This site on TnpB, an accessory protein of an IS66 family insertion sequence from Planctomycetaceae, poses a mixed chemical problem. Aromatic and aliphatic side chains lie close to acidic and polar ones, so an antibody Fv must cover greasy surface without leaving charges buried and unpaired.

Target sequence: MIGLSRAMRVFVCTVPTDMRRSFDGLFGMAEQLMKQDPLSGHLFVFRNRNRDRLKLMYWDKDGMAIWYKCRAKGGFQLTTDLHPSDEKQKSAEITIDELSLLLGGIDSLR

Starting Fv: VH: EVQLQQSGAELVKPGASVKLSCTASGFDISKYYTHWVKQRPEQGLEWIGRIFLFVRYTKYDPKFQGKATITADTSSNAAYLQLSSLTSEDTAVYFCARQDKGPLYWGQGTLVTVSS VL: DIVLTQSPASLAVSLGQRATISCRASESVYRNGNNLLHWYQQKPGQPPKLLIYRASNLESGIPTRFSGSGSRTDFTLTINPVEADDVATYYCQQSLVYSVAFGGGTKLEIK

Predicted starting complex, target first:
């Protein structure tokens, strides 16, 4: 599971993401669209247009990891859906509690 | 102990291409950004681009798109800069640099002279 | 694109006096608790040498007469007292991932 700390920050890409993207594609999205350092140790969240698939990318201390889930029913709900920053913003920060809610309240965030 | 060692000076003709090397010792080049920077005689520093080899991600300054190609190779622990269609404007010292937690740590530079 | 504006372009300072070099960024270089602004010294025929990293941290082996200050958009490199060995060009550099830029340089001379 992802090892989390209170110093770790979570950034959501607000642009729908093609889930065929792997490490280099998601690295580029975090850097160019989200204006964040993919090597920072923070978490980067990507969701497809249909909102039923989610990738979570982060730099582990010895590699790059992607956590990928396709939800069997329903979708991944983001708090950023309630207040979209749709103009020029491609990134929004969420709290660890919001991430836990997004992932269905699983204890992997502690 | 951490070093970047760059290839030797190049004297080339206009229209040719050149490939410069930057070899890392004391660290794994694939786990850091490697930058390339141009400095024309008596001029300032111009960022060309960078590579993060671990995911094979490259980014260029728009001014160098089509001029410069950055590659890297884990087996040789080295990064490379290829410059194409050389002109007198490409005469410069080219530095590679490792980025470590913000700042850059530089190789010794490679002089490329484009002369007819 | 973040533009770094260094001033002055050149300065002449007497030995033993204070030199002050300014770098202003067109937008904040503060990210995740750090000012991503660095200072380098370059002598002719040599690569740039790191002096100050993340605005105010002195690099190992650099004399304490070099110091850095500032935050977000406005940064200063101070050399006090200036010695003959300090004749060089000084560059600021920001290291934001989505853009990398250098200041235009400041040439320091002894008068």
């Amino acid at each position: 599971m992802i090892g989390l700390s209170r110093a770790m920050r979570v950034f959501v890409c607000t642009v729908p993401t093609d889930m065929r993207r792997s490490f280099d594609g998601l690295f580029g999205m975090a850097e160019q669209l989200m204006k964040q350092d993919p090597l920072s140790g923070h978490l980067f969240v990507f969701r497809n247009r249909n909102r039923d698939r989610l990738k979570l990318m982060y730099w582990d201390k010895d590699g790059m990891a992607i956590w990928y889930k396709c939800r069997a029913k329903g979708g991944f709900q983001l708090t950023t859906d309630l207040h979209p920053s749709d103009e020029k913003q491609k990134s929004a920060e969420i709290t660890i509690d919001e991430l836990s809610l997004l992932l269905g309240g699983i204890d992997s965030l502690r | 102990e951490v070093q970047l060692q760059q290839s030797g000076a190049e004297l080339v003709k206009p229209g040719a291409s050149v490939k410069l090397s930057c070899t890392a010792s004391g660290f794994d080049i694939s786990k850091y950004y490697t930058h390339w920077v141009k400095q024309r005689p008596e001029q300032g520093l111009e960022w060309i681009g960078r590579i993060f080899l671990f995911v094979r991600y490259t980014k260029y300054d728009p001014k160098f798109q089509g001029k410069a190609t950055i590659t890297a190779d884990t087996s040789s622990n080295a990064a490379y800069l290829q410059l194409s269609s050389l002109t007198s404007e490409d005469t410069a010292v080219y530095f590679c640099a490792r980025q470590d937690k913000g700042p850059l740590y530089w190789g010794q530079g490679t002089l490329v002279t484009v002369s007819s | 694109d973040i533009v770094l504006t260094q001033s002055p372009a050149s300065l002449a300072v007497s030995l033993g006096q204070r030199a002050t070099i300014s770098c202003r960024a067109s937008e904040s270089v503060y990210r995740n608790g750090n000012n991503l602004l660095h200072w380098y010294q370059q002598k002719p025929g040599q690569p740039p040498k790191l002096l100050i990293y993340r605005a105010s941290n002195l690099e190992s082996g650099i004399p304490t007469r070099f110091s850095g200050s500032g935050s977000r958009t406005d940064f200063t490199l101070t050399i006090n007292p200036v010695e003959a060995d300090d004749v060089a060009t000084y560059y600021c550099q920001q290291s934001l991932v989505y853009s990398v830029a250098f200041g235009g340089g400041t040439k320091l001379e002894i008068k």

All structures and outcomes here are computed, not measured: effects on binding are inferred from predicted complexes and how their interfaces score. Residues are numbered sequentially along each chain, not by an antibody scheme. Each candidate is compared with the parent, the best design so far.

## Candidate 1: moving a tyrosine

What happens with heavy-chain Y57->T and light-chain V97->Y? Y57, in CDR-H2, rests on target F27, G28 and E31 and hydrogen-bonds to E31 and Q32. V97, in CDR-L3, touches target E31 and D37.

The candidate underperforms in silico and has no reliable pose. Threonine may be too short to cover the helix, or the new tyrosine may crowd its neighbors.

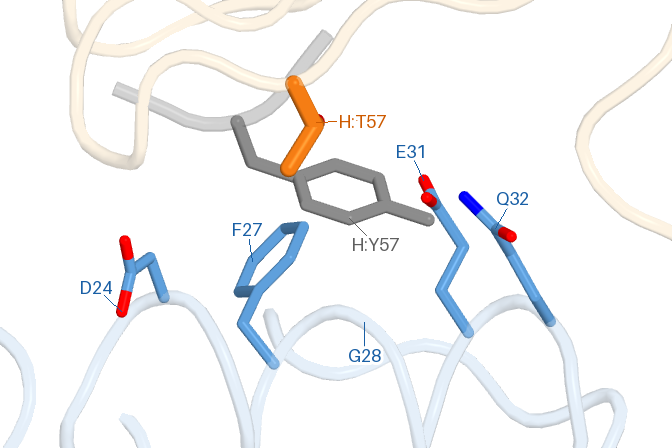
Heavy-chain Y57->T beside target F27, G28, E31 and Q32, with the old side chain gray, the new one orange and target residues blue. These views use one predicted model apiece and draw its polar contacts as dashes; the text goes by what most predictions agree on, which may be fewer bonds.

## Candidate 2: charges in CDR-L3

How do light-chain V97->R and Y98->K fare? V97 lies against the target's acidic E31 and D37, and Y98 against its K35.

The calculation strongly disfavors the pair, and the complex is uncertain. Lysine may repel target K35, and arginine may not fit the space valine fills.

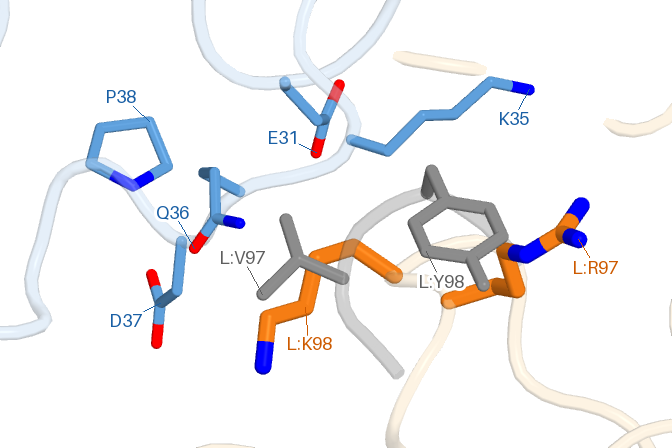
Light-chain V97->R and Y98->K overlaid on the parent's pose, near target E31, K35 and D37.

## Candidate 3: lysine in CDR-H1

What does heavy-chain Y33->K do? The tyrosine contacts target F27 and L39 and hydrogen-bonds to D37.

This candidate is superior by the score and becomes the parent. K33 forms a salt bridge with target E31, and light-chain Y98 now reaches target Q32. The charge pairing probably outweighs the losses, which include the tyrosine's contacts, heavy-chain Y57's hydrogen bond to target E31, and some CDR-H2 packing on target W59 and D24.

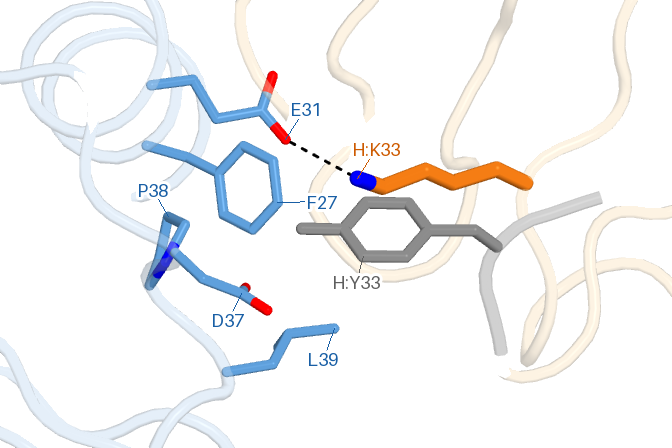
Heavy-chain Y33->K among target F27, E31, D37 and L39.

## Candidate 4: a hydroxyl and an amide

What follows from heavy-chain Y57->F with light-chain N32->D? In this parent Y57 lies on target F27 and G28, while N32, in CDR-L1, only grazes target R9.

The score is essentially unchanged, and the parent stays. F57 keeps the ring contacts and adds target Q32, and D32 forms a salt bridge with target R9. The ring seems sufficient here, and the new charge pair brings no evident net gain.

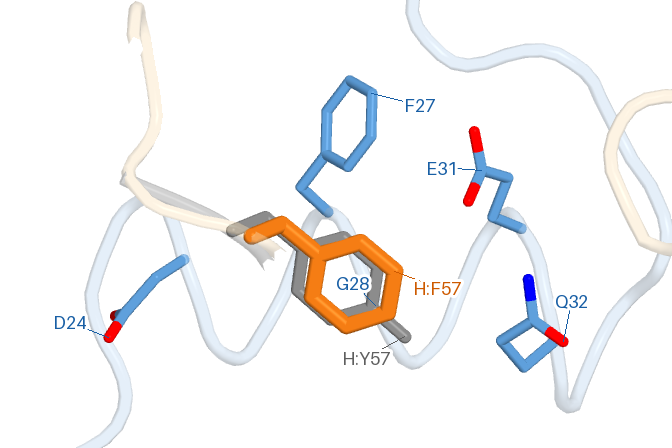
Heavy-chain Y57->F beside target F27, G28, E31 and Q32.

## Candidate 5: glutamate and tyrosine

How does the design respond to heavy-chain F54->E and light-chain V100->Y? F54 sits against target W59 and G63, whereas V100 has no consistent target contact.

It underperforms badly in silico, with no dependable pose. A carboxylate against tryptophan would give up water for little return, though the added tyrosine could also be responsible.

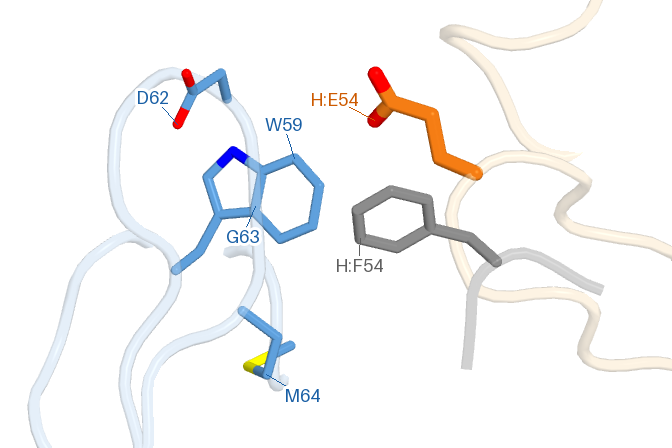
Heavy-chain F54->E near target W59, D62, G63 and M64.

## Candidate 6: the rings around target F27

What comes of heavy-chain F52->Y and Y57->I? Both original rings touch target F27, with F52 also reaching L39 and Y57 reaching G28.

The result is far inferior by the score, and the binder cannot be placed with confidence. A hydroxyl may be unwelcome in the nonpolar contact at 52, and branched isoleucine may lie poorly over the target's glycine.

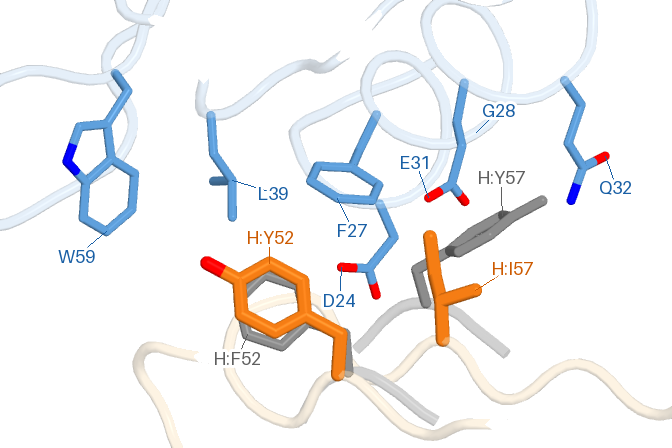
Heavy-chain F52->Y and Y57->I around target F27, G28 and L39.

## Candidate 7: along the target helix

What is the effect of heavy-chain R50->K and K59->Y with light-chain Y98->W? R50 makes a salt bridge with target E31, K59 touches target Q32, and Y98 touches target Q32 and K35.

The calculation favors this candidate, and all three substitutions carry forward. K50 keeps the salt bridge and Y59 rests on target Q32. W98 spans target E31, Q32 and K35, with a backbone hydrogen bond to Q32, and heavy-chain Y57 regains its packing and hydrogen bond with target E31. Broader aromatic coverage plausibly helps, but no single substitution can take the credit.

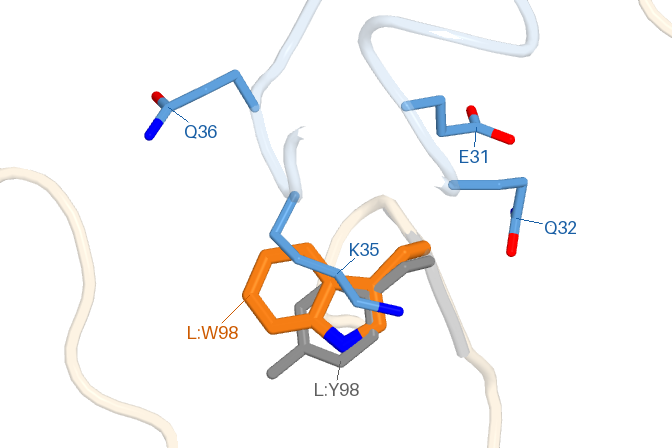
Light-chain Y98->W beside target E31, Q32, K35 and Q36.

## Candidate 8: leucine and tyrosine

Where do heavy-chain F54->L and light-chain R31->Y lead? F54 contacts target W59 and G63, while R31, in CDR-L1, has no steady partner.

Together they outperform the parent in silico, and both are kept. L54 retains only target W59. Y31 packs against target Q36 and D37, hydrogen-bonding to Q36 and the D37 backbone. Heavy-chain K33 also gains contact with target F27, and light-chain N32 hydrogen-bonds to target H42. The new hold on the loop is a likely contributor, although it is not tested alone.

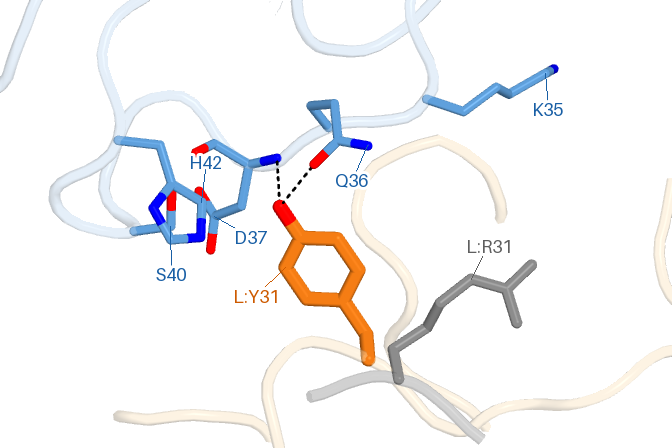
Light-chain R31->Y near target Q36, D37, S40 and H42.

## Candidate 9: aspartate in CDR-H2

What does heavy-chain F52->D do by itself? The phenylalanine lies against target F27 and L39.

It is heavily disfavored by the calculation, leaving no credible pose. Aspartate removes the ring and brings charge to a greasy surface, so this position probably needs nonpolar bulk.

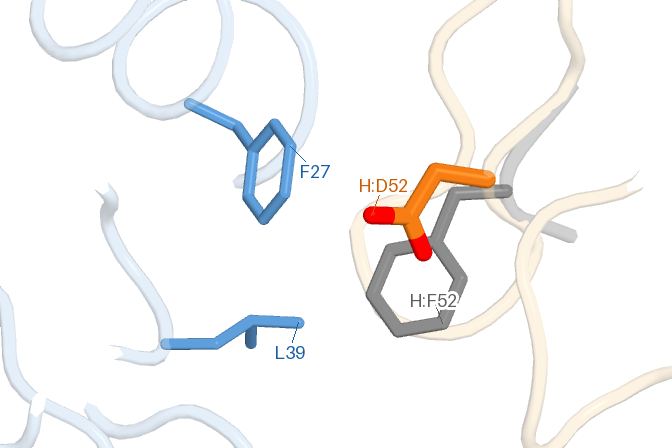
Heavy-chain F52->D overlaid on the parent's pose, beside target F27 and L39.

## Candidate 10: redistributing rings

How do heavy-chain V55->F and Y57->N combine with light-chain W98->Y? V55 nestles among target F23, F27 and M64. Y57 covers target F27, G28 and E31, hydrogen-bonding to E31, and W98 touches target Q32 and K35.

The candidate is much inferior by the score, and its pose is unresolved. Earlier parents tolerate tyrosine at 98, so suspicion falls more on crowding at 55 or the missing ring at 57.

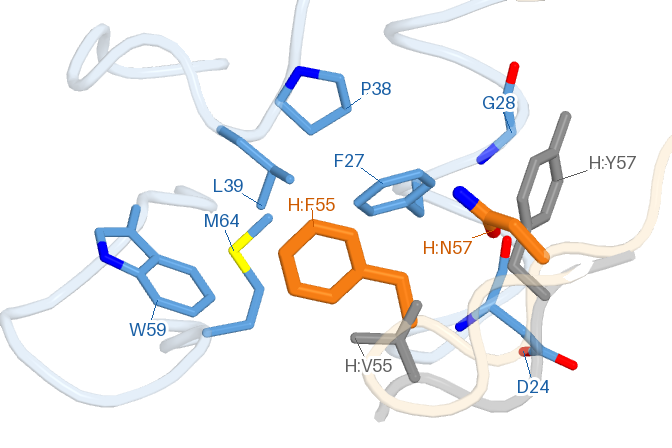
Heavy-chain V55->F and Y57->N overlaid on the parent's pose, near target F27, G28, L39 and M64.

## Candidate 11: adjacent CDR-H2 positions

What happens when heavy-chain R56->Y accompanies Y57->N? R56 only brushes target D24, while Y57 has its contacts with target F27, G28 and E31.

The pair falls far below the parent in silico and yields no trustworthy complex. A ring at 56 apparently cannot stand in for one at 57, though it may do harm of its own.

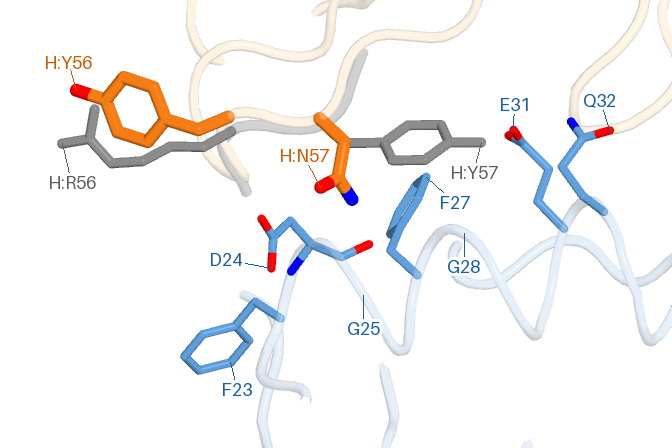
Heavy-chain R56->Y and Y57->N overlaid on the parent's pose, near target D24, F27, G28 and E31.

## Candidate 12: nonpolar replacements

What results from heavy-chain K33->L and V55->F with light-chain Y31->V? K33 pairs with target E31 and touches F27, V55 meets target F23, F27 and M64, and Y31 holds target Q36 and D37.

The calculation disfavors this by a wide margin and settles on no pose. Leucine cannot make the salt bridge, valine cannot make tyrosine's side-chain hydrogen bonds, and phenylalanine may again be too large. Any of these could explain it.

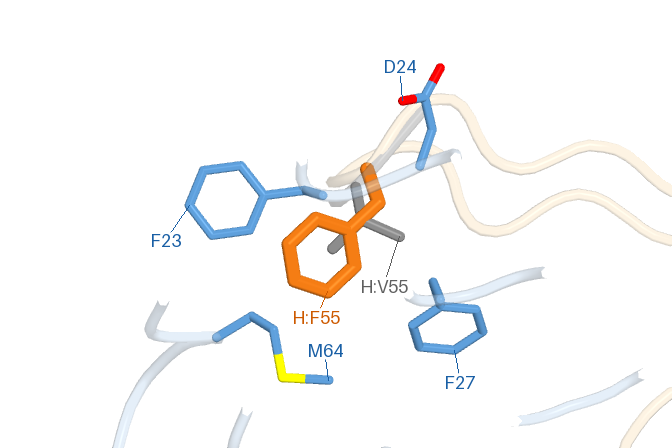
Heavy-chain V55->F overlaid on the parent's pose, among target F23, D24, F27 and M64.

## Candidate 13: arginine and glutamate

How do heavy-chain K33->R and Q99->E compare? K33 contacts target F27 and pairs with E31, while Q99, in CDR-H3, has no lasting target contact.

This candidate is superior by the score and takes over as parent. R33 forms salt bridges with both target E31 and D37 and packs against L39, probably because its broad guanidinium group can span the acids. E99 makes no steady contact either, so the contacts do not reveal its share.

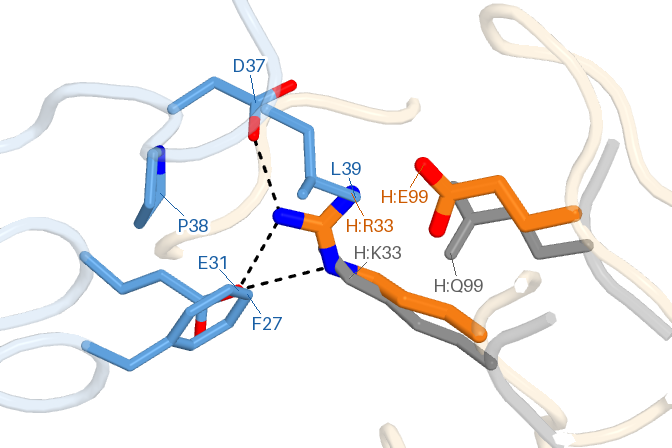
Heavy-chain K33->R and Q99->E, with target F27, E31, D37 and L39.

## Candidate 14: tryptophan and phenylalanine

What do heavy-chain L54->W and Y57->F bring? L54 touches target W59, and Y57 lies over target F27, G28 and E31, hydrogen-bonding to E31.

They underperform severely in silico, without a convincing pose. Phenylalanine at 57 is tolerated in candidate 4, which points toward tryptophan being too bulky at 54. However, that earlier parent lacks the hydrogen bond to target E31, so the hydroxyl may matter more now.

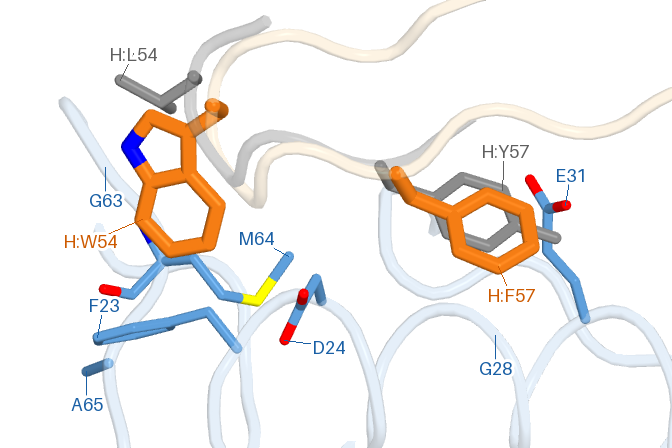
Heavy-chain L54->W and Y57->F overlaid on the parent's pose, near target G28, E31, G63 and M64.

## Candidate 15: serine and threonine

What follows from heavy-chain R33->S and light-chain Y31->T? R33 bridges target E31 and D37 and touches L39, while Y31 packs and hydrogen-bonds at target Q36 and D37.

By the score the pair is far inferior, and the arrangement of the complex is doubtful. Both replacements are polar but probably too short to reach these partners, and serine also lacks the charge.

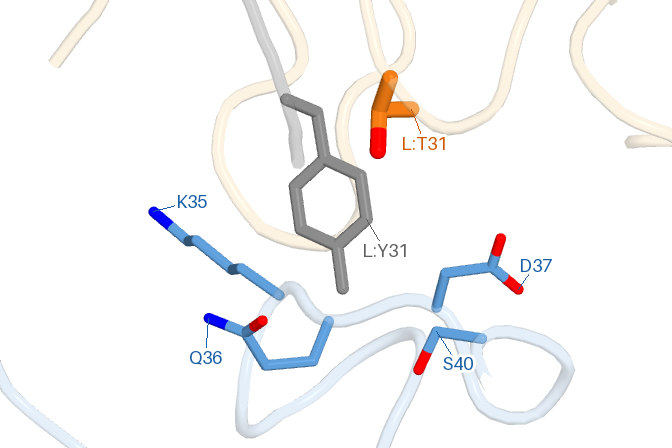
Light-chain Y31->T beside target K35, Q36, D37 and S40.

## Candidate 16: glycine in CDR-L3

What does light-chain S95->G change? The serine has no persistent contact with the target.

The calculation is indifferent, and the parent is retained. Glycine also stays clear of the target. Light-chain W98 picks up contacts with target E31 and Q36, with no clear benefit.

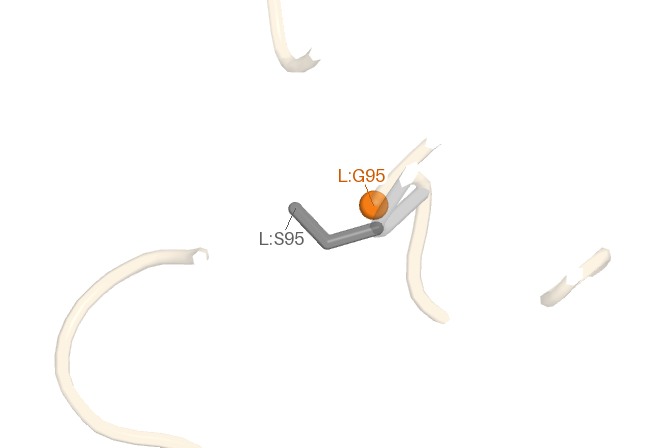
Light-chain S95->G, with no target residue close enough to be drawn.

## What this target wants

Candidate 13 is the best design overall, far outperforming the start in silico with a confidently predicted interface. It carries heavy-chain Y33->R, R50->K, F54->L, K59->Y and Q99->E, plus light-chain R31->Y and Y98->W.

Final Fv: VH: EVQLQQSGAELVKPGASVKLSCTASGFDISKYRTHWVKQRPEQGLEWIGKIFLLVRYTYYDPKFQGKATITADTSSNAAYLQLSSLTSEDTAVYFCAREDKGPLYWGQGTLVTVSS VL: DIVLTQSPASLAVSLGQRATISCRASESVYYNGNNLLHWYQQKPGQPPKLLIYRASNLESGIPTRFSGSGSRTDFTLTINPVEADDVATYYCQQSLVWSVAFGGGTKLEIK

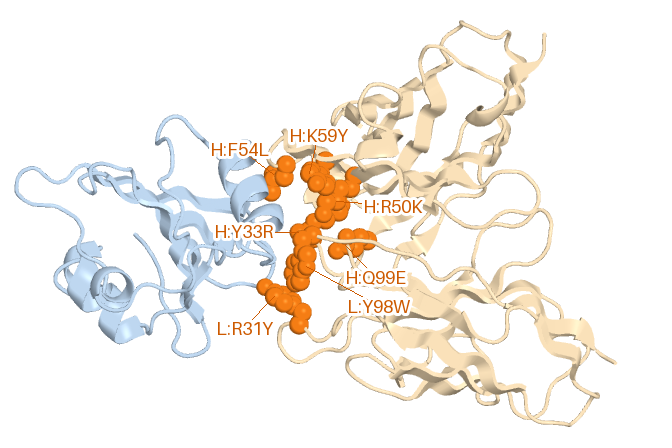
The final complex, with the target pale blue, the binder pale orange and side chains that differ from the start as orange spheres.

The predictions favor positive charge at heavy-chain 33 and 50, with arginine at 33 spanning target E31 and D37 and lysine at 50 pairing with E31. On the nonpolar patch they favor heavy-chain F52 against target F27 and L39, a compact V55 among target F23, F27 and M64, and a moderately sized hydrophobe at 54 against target W59. Heavy-chain 57 appears to need a ring over target F27 and G28.

Along the polar stretch, the favored design sets heavy-chain Y59 on target Q32, light-chain W98 on target Q32 and K35, and light-chain Y31 on target Q36 and D37. Light-chain V97 stays small beside the target's acids, and light-chain N32 hydrogen-bonds to target H42.

The predictions argue against acids at heavy-chain 52 or 54, extra bulk at heavy-chain 54 or 55, losing the ring at heavy-chain 57, basic residues at light-chain 97 and 98, and short side chains at heavy-chain 33 or light-chain 31. Only heavy-chain F52->D is isolated among these, so the other cautions are inferred from combinations.